The target was the Halobacterial output domain-containing protein from Haladaptatus, possibly a single domain of it: MSSEKYLKPIQVTENDTADANGVRTSYLYDISSYITQGNTCMGIVAALASRSRQSELDLPPLGRVIDAGALDRLIEQQIVGDQQNPVSVTFPYEIYLITVSGNGTALIRT

The starting design was a 73-residue minibinder: MKVKFTKETKNYIYEVFVEIDEPTKPAKNYLEIIREKLSKVKEIEEVELRKMLLAYAPEGVEIKVRKRRRKNN

The two are predicted to dock like this:
Amino acid sequence: MSSEKYLKPIQVTENDTADANGVRTSYLYDISSYITQGNTCMGIVAALASRSRQSELDLPPLGRVIDAGALDRLIEQQIVGDQQNPVSVTFPYEIYLITVSGNGTALIRT
Amino acid sequence: MKVKFTKETKNYIYEVFVEIDEPTKPAKNYLEIIREKLSKVKEIEEVELRKMLLAYAPEGVEIKVRKRRRKNN
């Protein structure tokens, strides 16, 4: 049996001045603990589950959208190194546009 | 194609059963991801291990995860 534990976003931004039919939202999550363990994609999944209020088991696997192992390796290298300009990766996932950063964050946009 | 991984820790044995439709490059890469993630496991709940491994699963791969108590040591 599992317990559902959602991440709290560290920043939420709404932009309702873009057009009449759309509100664009950004939810920013701290996933640094996942990144330092080499589990960046698990951090992204936790953020997605929190954003959508779904179980992580109900989300389509990230591995069907991107090379999830390569993403883990790329972002982990940024945390371990002395980085002034962390790398970020942006990819679409369902209705969202996801940006994960070596600075320890996952940004989930509309 | 069916592949089994086993990780023994102090108190538990973790088993991962993988069924692969076709031995594609993504499927073979996934097997290496499982090996890597399991090598770091010391203690984890069964469902949490399942969630972790499912996140990386490519198309055409199914997994089953089992945690059982170690009887000796």

The site on the target combined nonpolar residues (C41, M42, V45, L57, P61, L62, A68) with polar and charged ones (N39, E56, R64, D67, D72), spread over helices and loops. The binder initially met it with I33 and K37 from helix 1, with R50, K51, M52, A55 and Y56 from helix 2, and with E59 from the following loop. All structures and outcomes here came from computation, not from laboratory measurement. Each step was compared with the baseline, the best design up to that point.

## Step 1: E19D/V47I/A55V

The calculation strongly favored E19D/V47I/A55V, which became the baseline. In binder helix 2, V55 kept alanine's backbone hydrogen bonds to target L62 and G63 and added packing against target C41, V45 and L62. I47 settled against target L57, which valine had only grazed, while strand position 19 stayed out of steady contact. The larger nonpolar side chains probably fitted the surface better, although no mutation was tested alone.

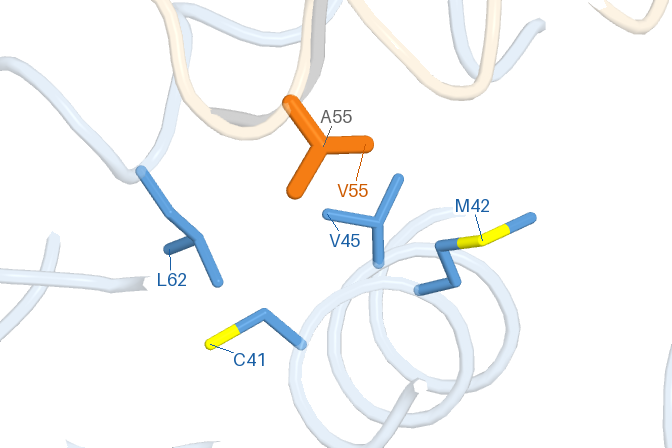
A55V is shown with the old side chain in gray, the new one in orange, and target C41, M42, V45 and L62 in blue. These views use one predicted model apiece and draw its polar contacts as dashes; some don't hold up in repeat predictions, and the text doesn't count them.

## Step 2: K37M/M52Y/A57L

K37M/M52Y/A57L was strongly disfavored, and the binder could not be placed reliably. K37 had formed hydrogen bonds to target G38 and N39 and a salt bridge to target D72, which methionine cannot reproduce. M52 had rested on target M42, while loop residue A57 had made only glancing contact. Losing the lysine was one plausible cause, and added bulk another.

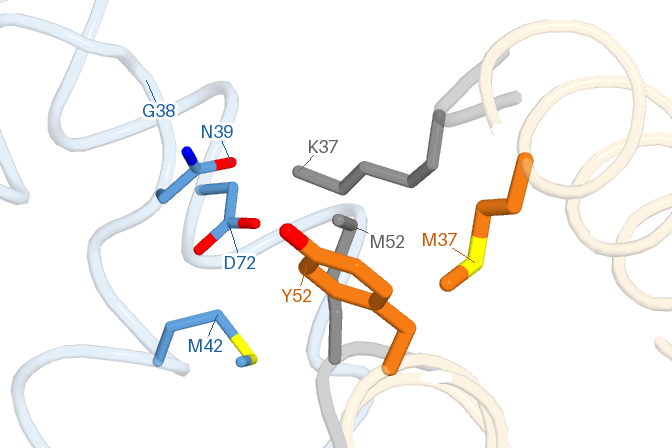
K37M and M52Y are shown with target G38, N39, M42 and D72.

## Step 3: A57M

A57M was favored and carried forward. Where alanine had skimmed the surface, methionine lay against target P61 and made a backbone hydrogen bond with target R64. Its long, flexible side chain may have anchored the binder loop on the proline ring. Elsewhere, binder R50, K51 and V55 gained packing, although V55 lost its packing on target L62 and K37 its bond to target G38.

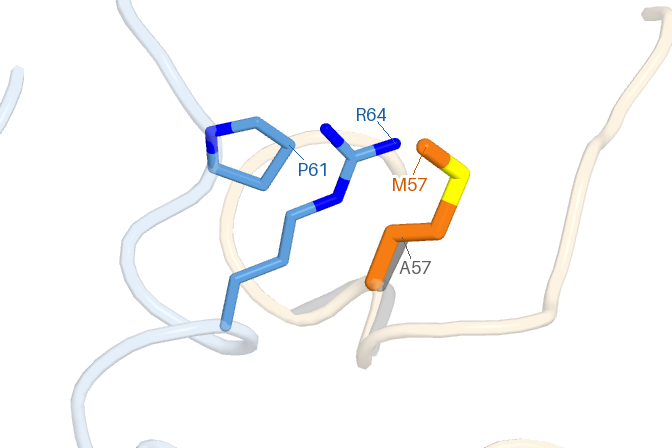
A57M is shown with target P61 and R64.

## Step 4: K51E/M52Y/P58R

The calculation strongly disfavored K51E/M52Y/P58R and gave no dependable complex. K51 had packed against target E56 and L57 and paired with target E4, so a glutamate there may have been repelled. Tyrosine again replaced the methionine on target M42, and arginine replaced a loop proline lightly touching target G63 and R64. Their effects could not be separated.

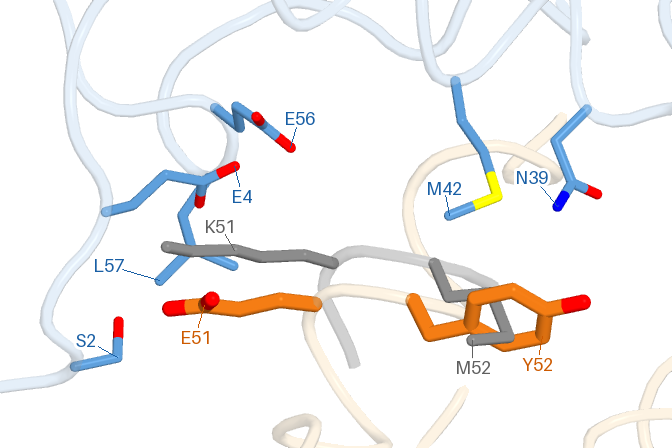
K51E and M52Y are overlaid on the earlier pose, near target E4, M42, E56 and L57.

## Step 5: I33V/V55T/E59A

I33V/V55T/E59A was disfavored by a wide margin. T55 lacked valine's packing on target C41 and V45 and its backbone bond to target L62, suggesting that a hydroxyl suited this nonpolar patch poorly. E59A also removed a salt bridge to target R64, so the cause may have been shared. Binder position 33 remained peripheral.

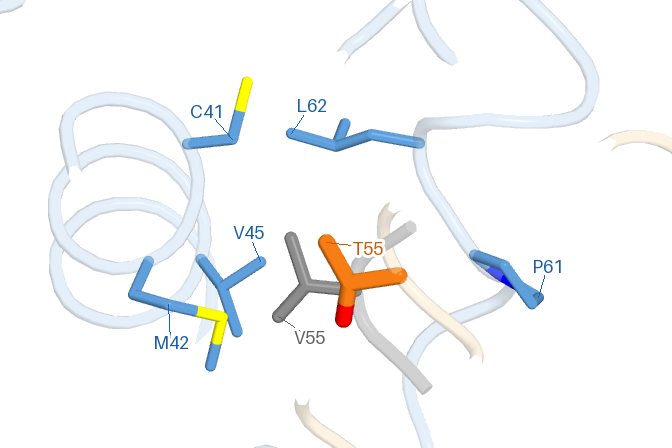
V55T is shown with target C41, M42, V45, P61 and L62.

## Step 6: T6I

T6I was strongly disfavored, leaving the binder's placement uncertain. T6, in the first strand, had made no lasting target contact, so the interface offered no explanation.

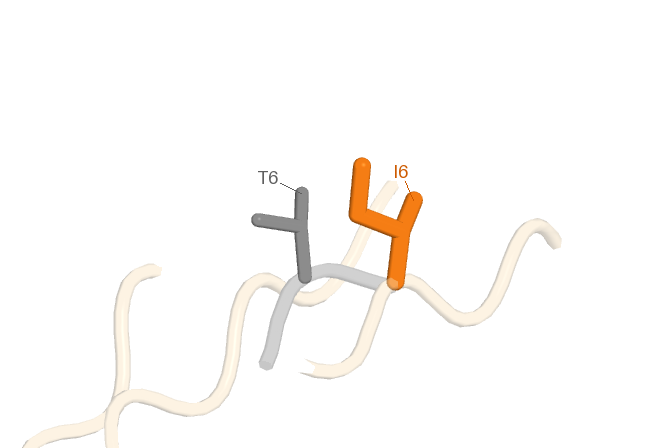
T6I is shown with no target residue close enough to draw.

## Step 7: L53A

The calculation heavily disfavored L53A. Neither side chain contacted the target steadily, yet binder V55 lost its backbone bond to target L62, and M57 its packing on target P61. The leucine may have supported helix 2 from within the binder.

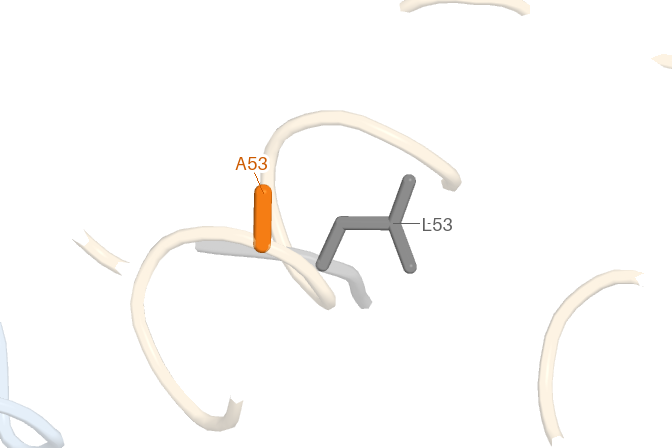
L53A is shown without target residues, none being nearby.

## Step 8: Y56W

Y56W was strongly disfavored, with no reliable binding arrangement. Y56 had nestled among target C41, M42, A68, G69 and D72 and hydrogen-bonded to D72. Tryptophan is larger and lacks the hydroxyl, so it probably could not match that fit.

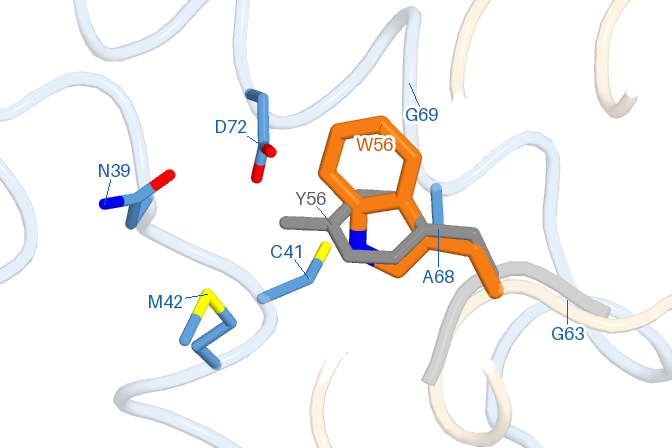
Y56W is overlaid on the earlier pose, among target C41, M42, A68, G69 and D72.

## Step 9: E48Q

E48Q proved strongly disfavored. The helix 2 glutamate had no steady target partner, and glutamine only brushed target L57. Binder R50, V55 and M57 lost packing on target L57, C41 and P61, respectively, while K37 and K40 gained hydrogen bonds to the target backbone. The effect appeared indirect.

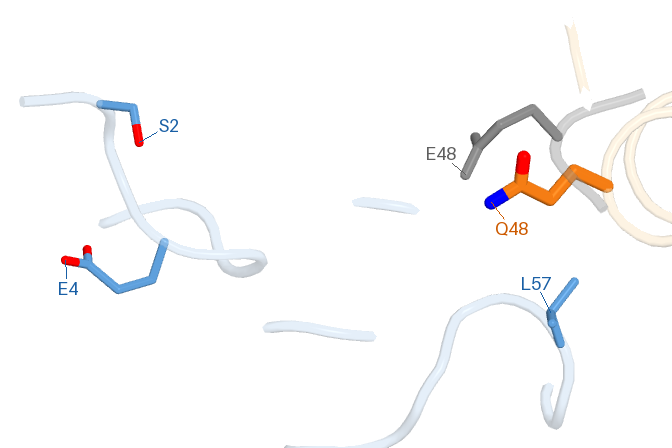
E48Q is shown with target S2, E4 and L57.

## Step 10: I47Q/R50K/Y56S

The calculation strongly disfavored I47Q/R50K/Y56S and could not position the binder with confidence. I47 and R50 had both leaned on target L57, and serine is far too small to fill the space of Y56. Lost nonpolar contact was a likely cause, but could not be assigned to one mutation.

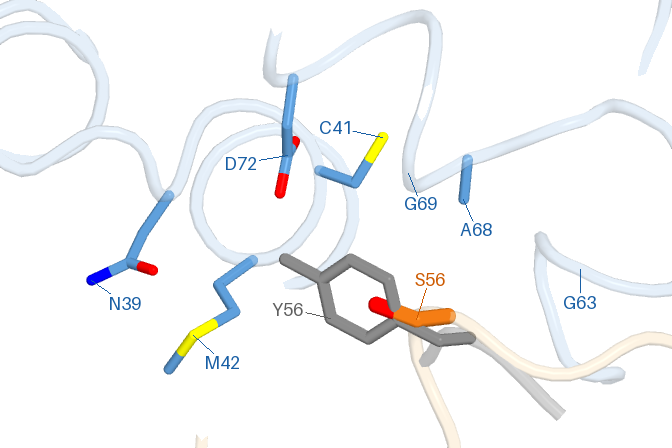
Y56S is overlaid on the earlier pose, among target C41, M42, A68, G69 and D72.

## Step 11: Y56L

Y56L was heavily disfavored and yielded no trustworthy complex. Leucine is nonpolar but has neither tyrosine's flat ring nor a hydroxyl for target D72, suggesting that hydrophobicity alone was insufficient.

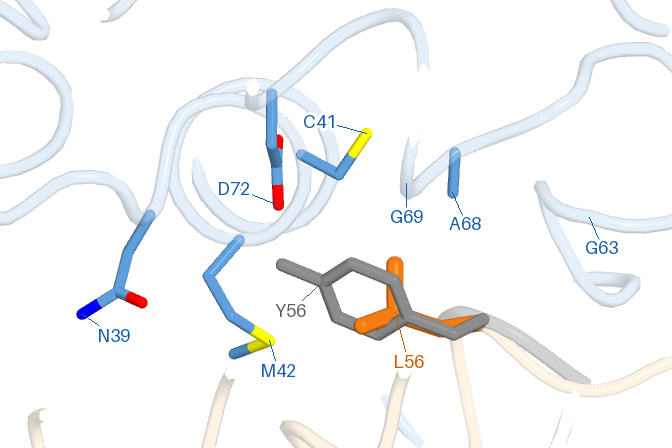
Y56L is shown with target C41, M42, A68, G69 and D72.

## Step 12: E48D

E48D was strongly disfavored, and the binding mode became uncertain. Contacts did not explain this, since E48 had no steady ones with the target. Aspartate kept the charge and glutamine had kept the length, so helix 2 may have needed both.

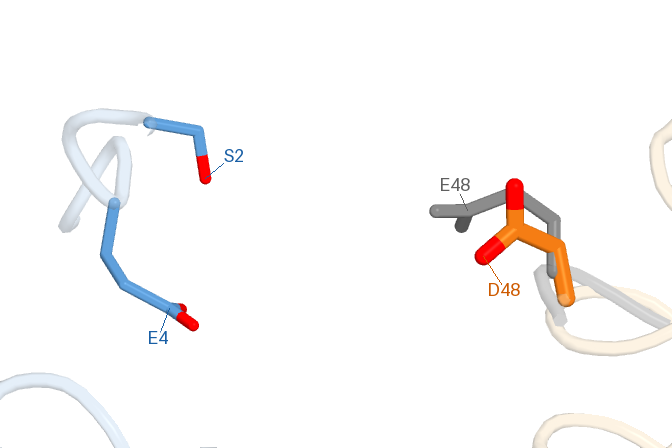
E48D is shown with target S2 and E4.

## Step 13: I33T

The calculation favored I33T, and it joined the baseline. Isoleucine had grazed target G69, and threonine only grazed G69 and R73. Elsewhere, binder N29 gained a hydrogen bond to target D67, K37 regained its bond to target G38, and K51 formed a salt bridge with target E56, while R50 lost its packing on target L57. A smaller, polar residue may have let helix 1 settle more closely.

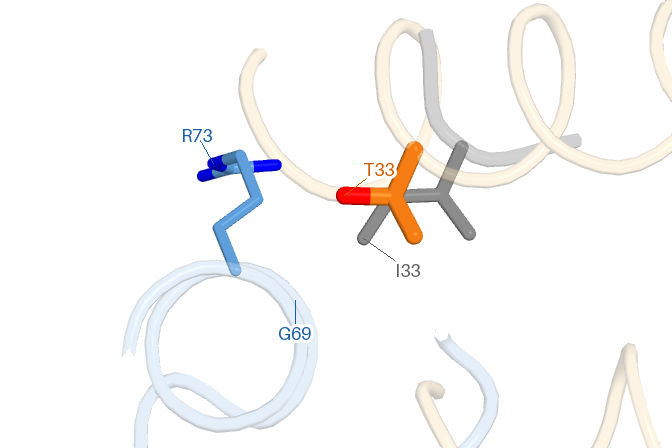
I33T is shown with target G69 and R73.

## Step 14: K51R

K51R was disfavored. Arginine preserved lysine's packing on target E56 and L57 and the salt bridge to E56, so the contacts did not account for the difference.

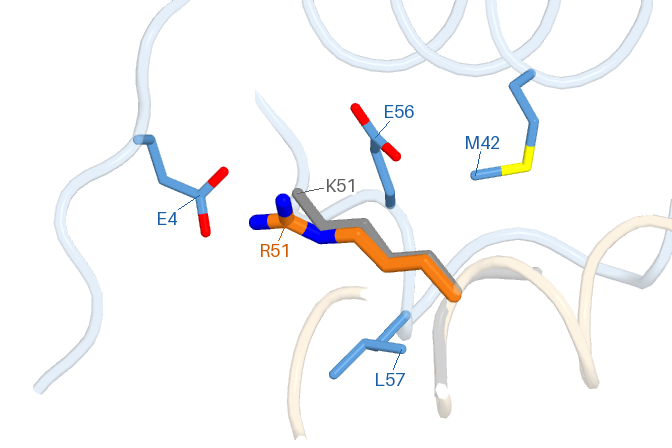
K51R is shown with target E4, M42, E56 and L57.

## Step 15: E59Q

The calculation disfavored E59Q. In this baseline the loop glutamate only lightly touched target R64, as did glutamine, but binder L54 lost its packing on target L57 and P61. Removing the negative charge may have weakened a longer-range attraction to the arginine.

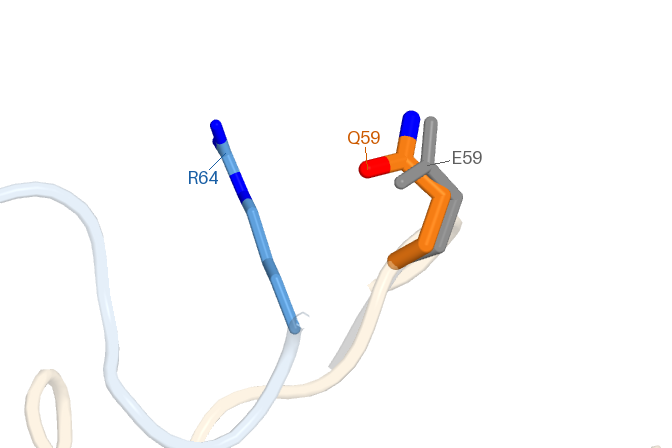
E59Q is shown with target R64.

## Step 16: L54P/Y56F/M57G

L54P/Y56F/M57G was strongly disfavored. The binder adopted a different pose, in which none of the new residues held a target contact. Proline may have distorted helix 2 where L54 had covered target L57 and P61. Phenylalanine lacked the hydroxyl for target D72, and glycine lacked a side chain for target P61, so any of the three could have contributed.

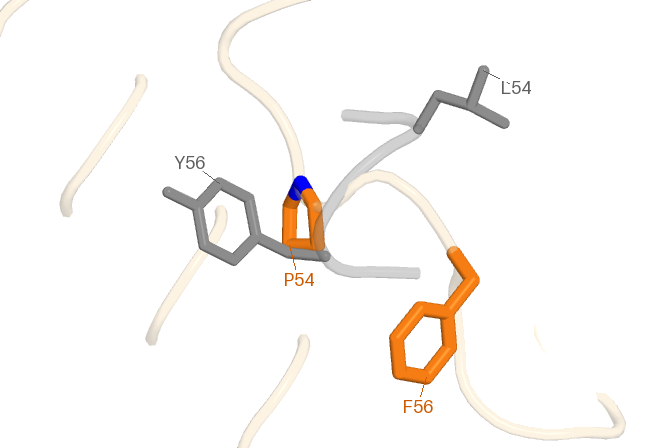
Y56F and L54P are shown with the old binder laid onto the new pose and no target residue close enough to draw.

## The resulting design

The best design came from step 13 and carried E19D/I33T/V47I/A55V/A57M. The calculation strongly favored it over the start and predicted its interface with confidence.

Its sequence was: MKVKFTKETKNYIYEVFVDIDEPTKPAKNYLETIREKLSKVKEIEEIELRKMLLVYMPEGVEIKVRKRRRKNN

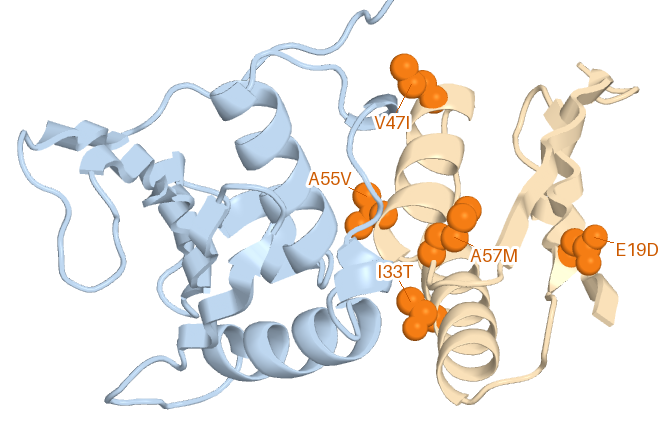
The final complex is shown with the target in pale blue, the binder in pale orange and the mutated side chains as orange spheres.

## What the target wanted from a binder

The predictions favored a nonpolar face along binder helix 2 and the following loop. At its center were a small branched valine at 55, against target C41, M42, V45 and L62, and a tyrosine at 56, offering both a ring and a hydrogen bond to target D72. Binder I47, M52, L54 and M57 extended this face over target L57, M42 and P61, while the backbones of V55 and M57 bonded to target L62, G63 and R64.

Around this center, the favored design placed lysines at 37 and 51 opposite target D72 and E56, and N29 opposite target D67. Threonine was preferred to isoleucine at 33, and glutamate to glutamine at 59.

The predictions argued against tryptophan or leucine at 56 and arginine at 51. Evidence against polar residues at 47 and 55, tyrosine at 52, proline at 54 or loss of either lysine's charge came only from combined mutations. Binder T6, E48 and L53 were best retained: they had no steady target contact, yet every replacement tried was strongly disfavored.